# Side chains at the interface of a minibinder and a PIN domain protein

The target was a PIN domain-containing protein from Pseudomonadota.

Target sequence: MIRVVYWDSDAFLALINEDKSASEMQGCNDVWAACEKGLVHIVTSTLTTAEVIHKKGTPKLDLSKRYLVSNFFRQDFISQKTLTREVAELARDVVWDSNIQPKDAVHVATCAYYRIRELHSFDSNLVKKGKINVSGFELIVQNPHGSAQSEFIVEDTKKFDG

Starting minibinder sequence: SNAFIENMTKEEVEQVAAAFADAAEKRGFSEKAKKLLEEGKEAELQRFMEKHFALIAYFVRGMKPSNQRYFYRELLKALRAQ

Co-folded model of the target and the binder:
């Protein structure tokens, strides 16, 4: 049994840059440590891979971060889902039905498409929503945190491979 | 089990050491890390990293012992250069 969470680029950037408050960094570190223990699996989008180097409004990552960035997506406890046409069309519906920016809608749509109930983000506008419903599927948006909830545990993560 | 961490080049180890030195400076931990290394307390530093710098600690733990020794040497150099 394993907890599955979705991380957007801001969650990964927090680990790389170490630039959040002490409690926020502890949340990220708790999730990462749980992944190492085989208790948590992280899912993200291939959009995240493209964003993490130089997200709009942030400085480009310096060279000292290159190895960390290049290799943390290659860990067995992290799955990247390709941004397919089906997910992109769902994201478009999320934009129409909700007051959510298109880029964030990709993350939300990925959660809904793969039935992931926990979206971890530091985007205050997204976190403020708290809960998002996509065609009857409800997901919860929070900062990264280590507290497991039984309703978020799954038996197998193989469906996220690919 | 993590072959790309086990097979890191010296240049890649230097990058991780520089990343930690930068993060430690930004979070105010440089003097603590430097003191632990100067006192030969690498195990204590590793436990501190596991608590506060989980990503970097994960990579260091996966390194071969020769690369771990190289990491600590390069880290001390980077911390002293601040």
């Amino acid at each position: 049994m394993i907890r599955v969470v979705y991380w957007d680029s801001d969650a990964f950037l927090a680990l790389i840059n170490e630039d959040k408050s002490a409690s926020e960094m502890q949340g990220c570190n708790d999730v990462w440590a749980a992944c190492e223990k085989g208790l948590v699996h992280i899912v993200t989008s291939t959009l995240t891979t493209a964003e993490v180097i130089h997200k709009k409004g942030t400085p480009k990552l310096d060279l000292s971060k290159r190895y960390l960035v290049s290799n943390f997506f290659r860990q067995d406890f992290i799955s990247q889902k390709t941004l397919t046409r089906e997910v992109a069309e769902l994201a478009r519906d999320v934009v129409w039905d909700s007051n959510i920016q298109p880029k964030d809608a990709v993350h939300v749509a990925t959660c809904a498409y793969y039935r992931i109930r926990e979206l971890h983000s530091f985007d205050s506008n997204l976190v403020k929503k708290g809960k998002i419903n996509v065609s009857g599927f409800e997901l919860i948006v929070q900062n990264p945190h280590g507290s497991a909830q039984s309703e978020f545990i799954v038996e197998d993560t193989k469906k996220f491979d690919g | 089990s993590n072959a790309f961490i086990e097979n890191m080049t010296k240049e890649e180890v230097e990058q991780v050491a520089a990343a930690f030195a930068d993060a430690a400076e930004k979070r105010g931990f440089s003097e603590k890390a430097k003191k632990l290394l100067e006192e030969g307390k690498e195990a204590e530093l590793q436990r501190f990293m596991e608590k506060h710098f989980a990503l970097i600690a994960y990579f260091v733990r996966g390194m071969k012992p020769s690369n771990q020794r190289y990491f600590y040497r390069e880290l001390l150099k980077a911390l002293r250069a601040q």

All structures and outcomes described here were computed predictions rather than measurements, and real binding may differ.

## Binder helices 2 and 5 and the loop at position 8

Once Gln15 to Trp, Lys26 to Ser and Ala54 to Leu were in the binder, predicted affinity was lower than for the starting design, which served as the first reference. In that reference, Gln15 hydrogen-bonded to the backbone of target Tyr67, Lys26 sat near the like charge of target Lys65, and Ala54 lay against target Asn29 and Trp32. The variant could not be placed reliably on the target, leaving no new contacts to inspect. Larger side chains at 15 and 54 may have crowded the interface, but no single substitution could be blamed.

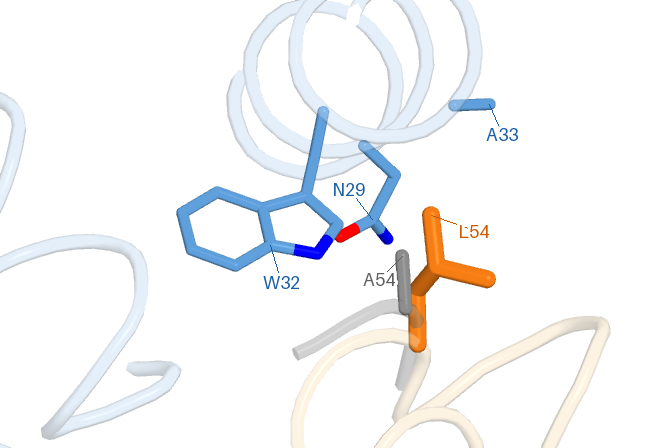
Binder Ala54 to Leu beside target Asn29, Trp32 and Ala33, with the old side chain in gray, the new one in orange and target residues in blue. These views use one predicted model apiece and draw its polar contacts as dashes; the text goes by what most predictions agree on, which may be fewer bonds.

Versus the reference, the Met8 to Arg variant was predicted to be the weaker binder. Met8, in a binder loop, had rested against target Tyr67. Arginine kept that contact and added a hydrogen bond to the same residue, so the contacts alone did not explain the decline. A polar group gives up interactions with water as it enters an interface, and a new hydrogen bond may not repay that cost.

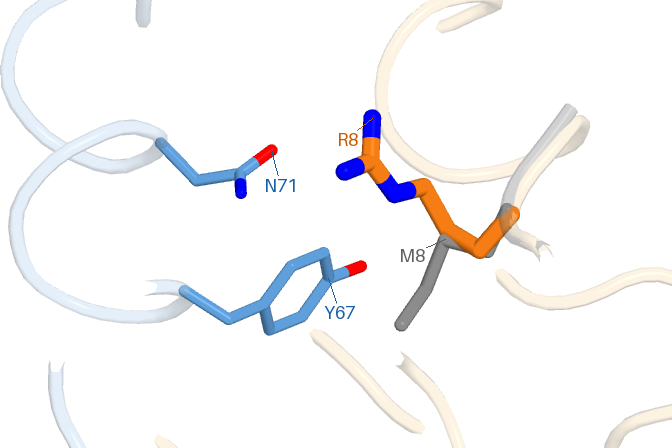
Binder Met8 to Arg, with target Tyr67 and Asn71.

The variant combining Met8 to Ala, Leu55 to Phe and Tyr58 to Phe, set against the reference, was a stronger binder in the prediction. Ala8 only grazed target Tyr67. On helix 5, Phe55 kept the leucine's contacts with target Leu15, Trp32 and Phe72 and traded Ile16 for Leu68, a nonpolar setting well suited to an aromatic ring. Phe58 lost the tyrosine's hydrogen bond to target Gln75 but still lay against Trp32, Glu36, Gln75 and Phe77.

Helix 2 contacts also changed: binder Ala19 reached target Leu68, and binder Lys26 left target Lys65 to hydrogen-bond with the backbone of Asn17, while binder Asp22 lost its salt bridge to Lys65. This comparison could not divide the credit among the substitutions. All three were carried forward in the new reference.

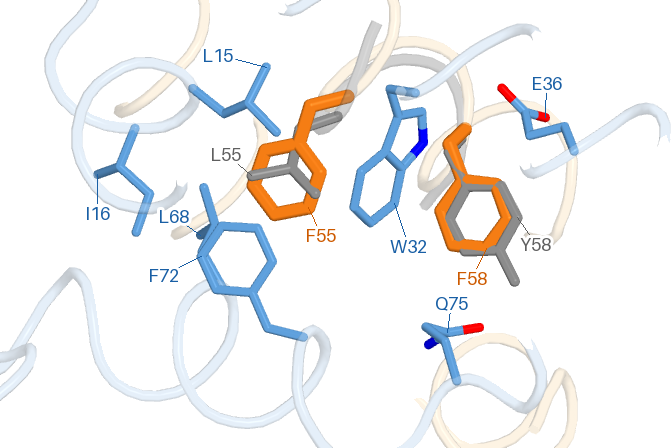
Binder Leu55 to Phe and Tyr58 to Phe among target Leu15, Ile16, Trp32, Glu36, Leu68, Phe72 and Gln75.

## Around target Tyr67

The calculation for Phe4 to Tyr gave essentially unaltered binding. Phe4, on binder helix 1, had hydrogen-bonded through its backbone to target Tyr67 and leaned on Arg74. Tyrosine kept both interactions, added a hydrogen bond to the Tyr67 backbone, and packed against target Tyr67, Ser70 and Asn71. The extra contacts brought no clear benefit, suggesting that either ring served about equally well. The reference kept Phe4.

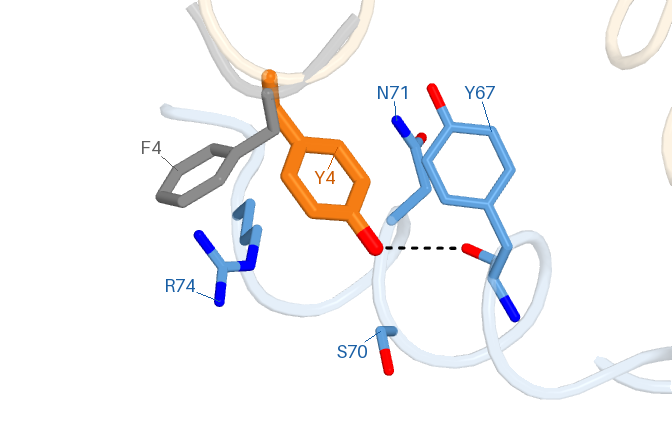
Binder Phe4 to Tyr, with target Tyr67, Ser70, Asn71 and Arg74.

With Phe4 to Val in the sequence, modelled affinity fell. Valine made only glancing contact with target Tyr67 and Asn71, and both the backbone hydrogen bond and the packing on target Arg74 disappeared. Binder Ala19 also lost touch with target Leu68. A short, branched side chain apparently could not span the surface that a ring covered.

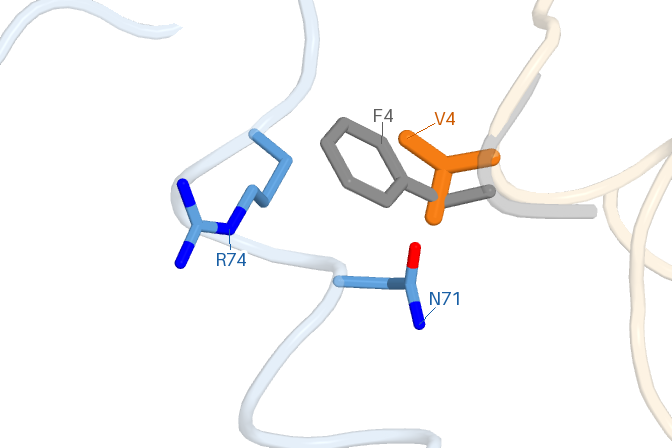
Binder Phe4 to Val near target Asn71 and Arg74.

Compared with the reference, the Ala8 to Met variant was expected to bind more weakly. Restoring methionine restored its packing against target Tyr67, but binder Ala19 no longer reached target Leu68. This reversal isolated one of the three earlier substitutions and showed that alanine was preferred in this background. One reading was that a larger residue at 8 kept neighbouring parts of the binder from settling against the target.

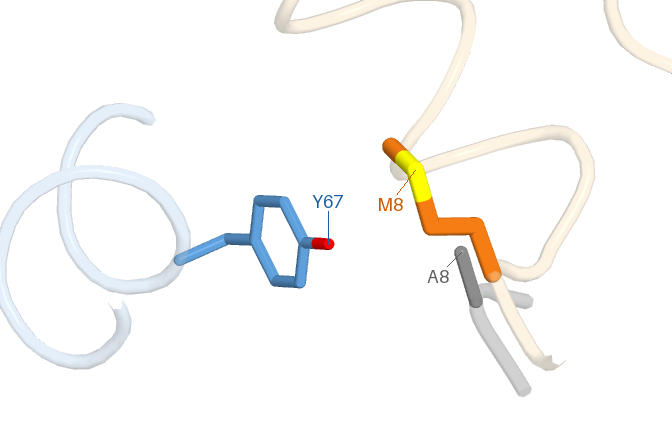
Binder Ala8 to Met beside target Tyr67.

## The nonpolar patch at target Trp32 and the surrounding contacts

The variant carrying Glu12 to Lys, Phe53 to Leu and Phe58 to Leu was predicted to be a far weaker binder than the reference. Beforehand, Glu12 had touched target Tyr67, Phe53 had lain against target Glu18, and Phe58 had covered target Trp32 and its neighbours. No trustworthy bound arrangement emerged afterward. Removing two aromatic rings while reversing a charge could have done harm in several ways, which this variant could not separate.

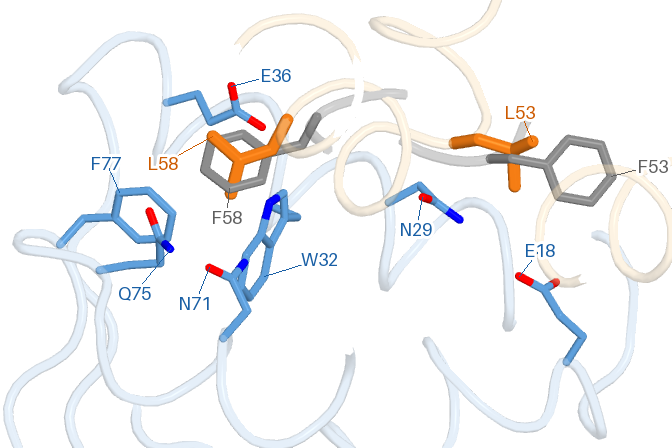
Binder Phe58 to Leu and Phe53 to Leu, with target Glu18, Asn29, Trp32, Glu36, Asn71, Gln75 and Phe77.

For Phe4 to His, Phe55 to Lys and Phe58 to Tyr together, the computed result was much weaker binding. His4 gained hydrogen bonds to target Asn71 and Gln75, and Tyr58 recovered its bond to Gln75. Lys55 lost contact with target Leu68 and sat among Leu15, Trp32 and Phe72, none of which could balance its charge. Binder Lys26 also returned to the vicinity of target Lys65, and binder Phe59 lost target Tyr67. Placing a charge in a nonpolar pocket was the likeliest cause, although Lys55 was never tested alone.

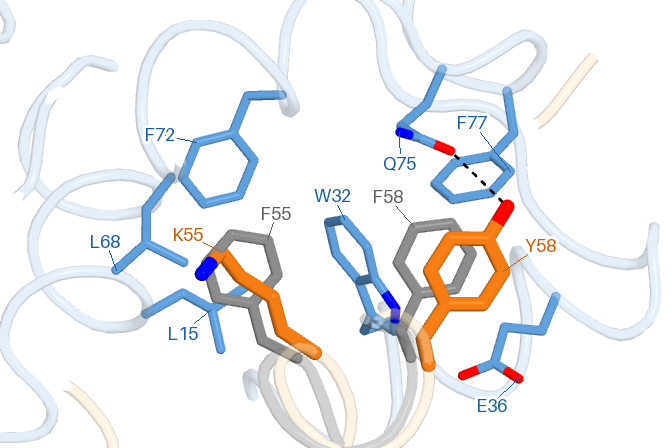
Binder Phe55 to Lys and Phe58 to Tyr among target Leu15, Trp32, Glu36, Leu68, Phe72, Gln75 and Phe77.

Once Ala8 to Asn was introduced, predicted affinity dropped sharply. Asparagine packed against target Tyr67 and hydrogen-bonded to it, while the backbone bond from binder Phe4 to that same tyrosine vanished. Binder Asp22 regained its salt bridge with target Lys65, but binder Lys26 came near that positive charge too. As with arginine and methionine, closer contact from position 8 did not help, consistent with larger side chains there disturbing the surrounding fit.

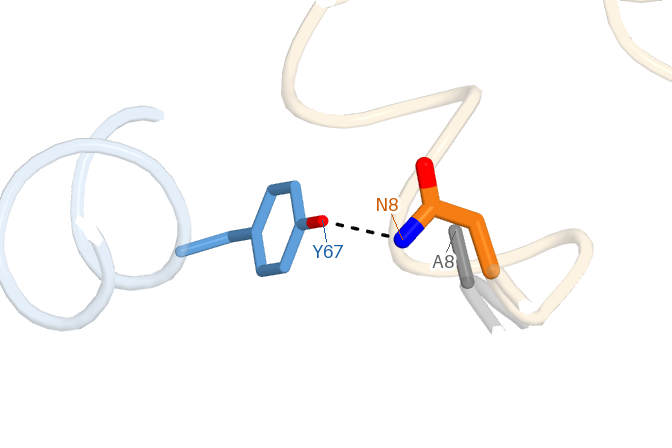
Binder Ala8 to Asn beside target Tyr67.

Relative to the reference, the Phe58 to Leu variant was predicted to bind less tightly. Leucine retained target Trp32 but lost Glu36, Gln75 and Phe77, and binder Gln15 lost its bond to the backbone of target Tyr67. New hydrogen bonds from binder Lys51 and His52 to target Gln26 did not compensate. Being hydrophobic seemed insufficient at 58, where the breadth of a ring apparently mattered.

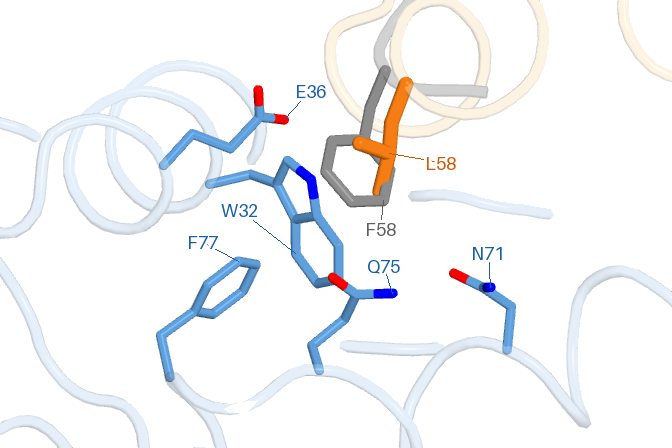
Binder Phe58 to Leu, with target Trp32, Glu36, Asn71, Gln75 and Phe77.

## Target Lys65 and the binder's helical faces

The Asp22 to Glu variant, set against the reference, was modelled as a stronger binder. On helix 2, Asp22 had hardly reached target Lys65, whereas glutamate formed a salt bridge with it. The additional methylene group presumably let the same negative charge meet the lysine more comfortably, and glutamate also tends to suit helices better than aspartate. The gain came despite the loss of contact between binder Ala19 and target Leu68. This variant became the reference.

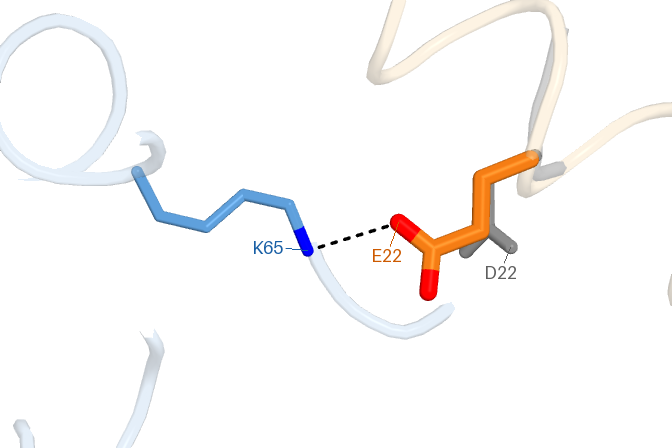
Binder Asp22 to Glu beside target Lys65.

The prediction for Phe58 to Pro was far weaker binding. Of the target residues that the ring had covered, proline touched only Glu36. The damage spread, as binder Asn2 and His52 lost hydrogen bonds to target Gln75 and Asn29, respectively, and binder Phe53 left target Glu18. New contacts with target Ile16, Gln26 and Ala33 did not make up for this. Proline lacks the backbone NH used in helical hydrogen bonding, so it may have distorted helix 5 as well as vacating the ring's site.

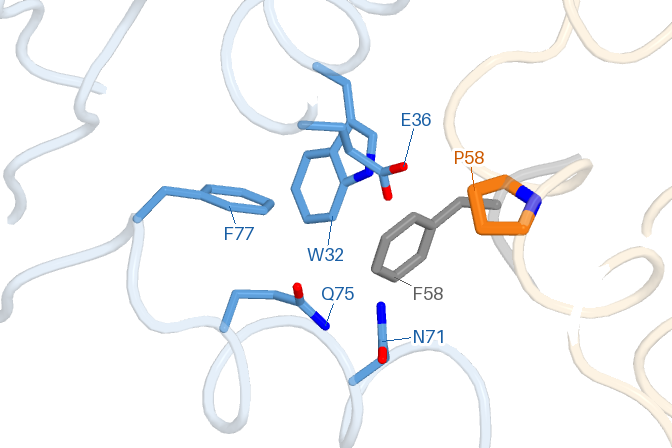
Binder Phe58 to Pro, with target Trp32, Glu36, Asn71, Gln75 and Phe77.

With Glu12 to Gln in place, expected affinity was about the same. Both side chains rested on target Tyr67, and binder Ala19 picked up a contact with target Lys65. Since the two residues have nearly the same shape, the negative charge at 12 appeared to contribute little. Glu12 stayed in the reference.

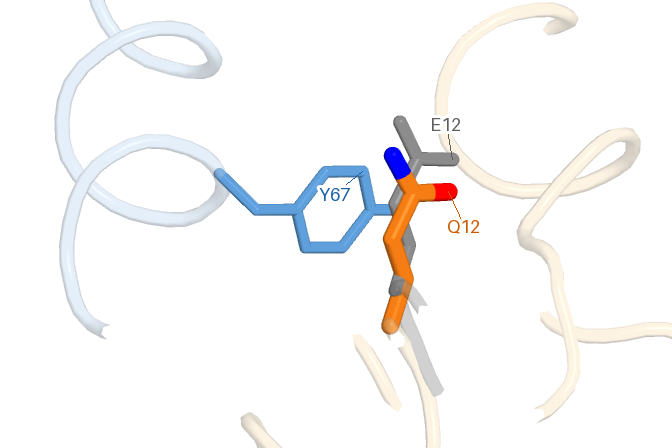
Binder Glu12 to Gln beside target Tyr67.

Versus the reference, the Phe59 to Leu variant was computed to be the stronger binder. Phe59, on helix 5, had contacted target Tyr67, Leu68 and Asn71, while leucine touched only Asn71. However, binder Ala8 now packed against target Tyr67, and binder Ala19 against target Lys65 and Leu68. The smaller side chain may have allowed the loop and helix 2 to lie closer to the target. Leu59 was carried forward in the new reference.

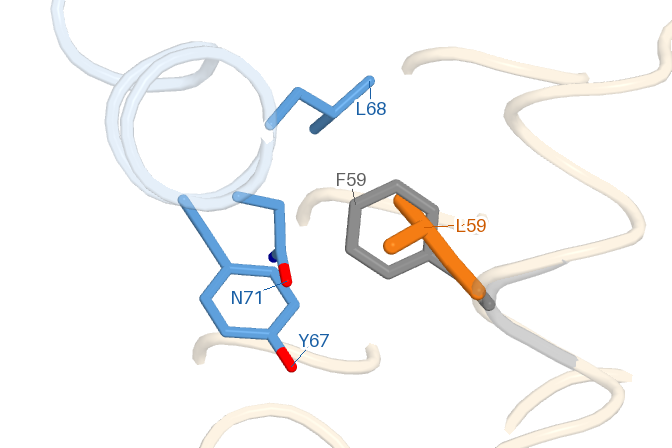
Binder Phe59 to Leu, with target Tyr67, Leu68 and Asn71.

The variant with Gln15 to Tyr, Ala54 to Trp and Leu59 to Phe, set against that reference, was a much weaker binder by prediction. Tyr15 still touched target Ser64 but lost the glutamine's hydrogen bond to the Tyr67 backbone. Trp54 reached target Ala33 but lost the backbone bond to Asn29. Phe59 regained its former contacts, while binder Ala19 lost target Lys65 and Leu68, and binder Phe55 lost target Asn71. Undoing Leu59 plausibly explained part of the decline, and the added bulk at 15 and 54 may have contributed.

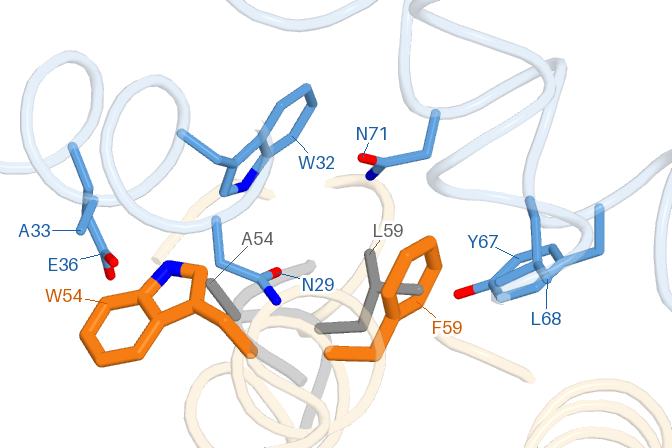
Binder Ala54 to Trp and Leu59 to Phe, with target Asn29, Trp32, Ala33, Glu36, Tyr67, Leu68 and Asn71.

## The whole interface

The best design overall carried Met8 to Ala, Asp22 to Glu, Leu55 to Phe, Tyr58 to Phe and Phe59 to Leu. It was predicted to bind far better than the starting design, with a confidently modelled interface.

Final minibinder sequence: SNAFIENATKEEVEQVAAAFAEAAEKRGFSEKAKKLLEEGKEAELQRFMEKHFAFIAFLVRGMKPSNQRYFYRELLKALRAQ

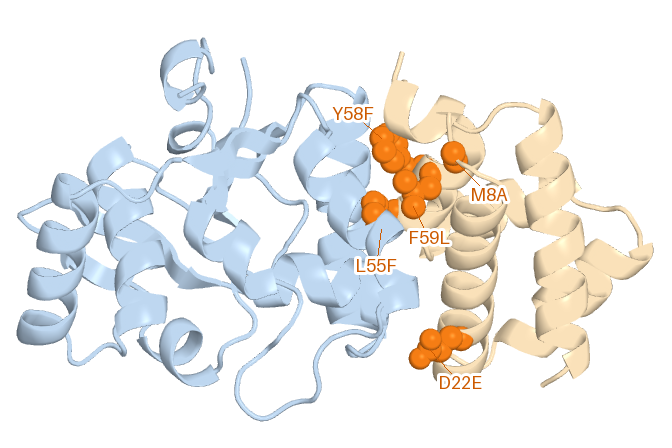
The final complex, with the target in pale blue, the binder in pale orange and side chains that differ from the start as orange spheres.

The predictions favored aromatic rings at binder position 4, beside target Tyr67 and Arg74, and at 58, over target Trp32 and Phe77. Position 55 appeared to need a nonpolar side chain among target Leu15, Trp32 and Phe72, although phenylalanine's advantage over leucine was never isolated. Near target Tyr67 and Leu68, smaller residues were favored: alanine at 8 and leucine at 59. Glutamate at 22 suited target Lys65, while 12 accepted glutamate or glutamine. Binder Arg27 and Arg61 formed salt bridges with target Glu18 and Glu36 in the final model, but were never varied.

The predictions argued against enlarging position 8, replacing the rings at 4 or 58 with smaller aliphatic side chains, and putting proline at 58. Less certainly, because these appeared only in combinations, they also disfavored a charge at 55 and bulkier replacements for Gln15 and Ala54.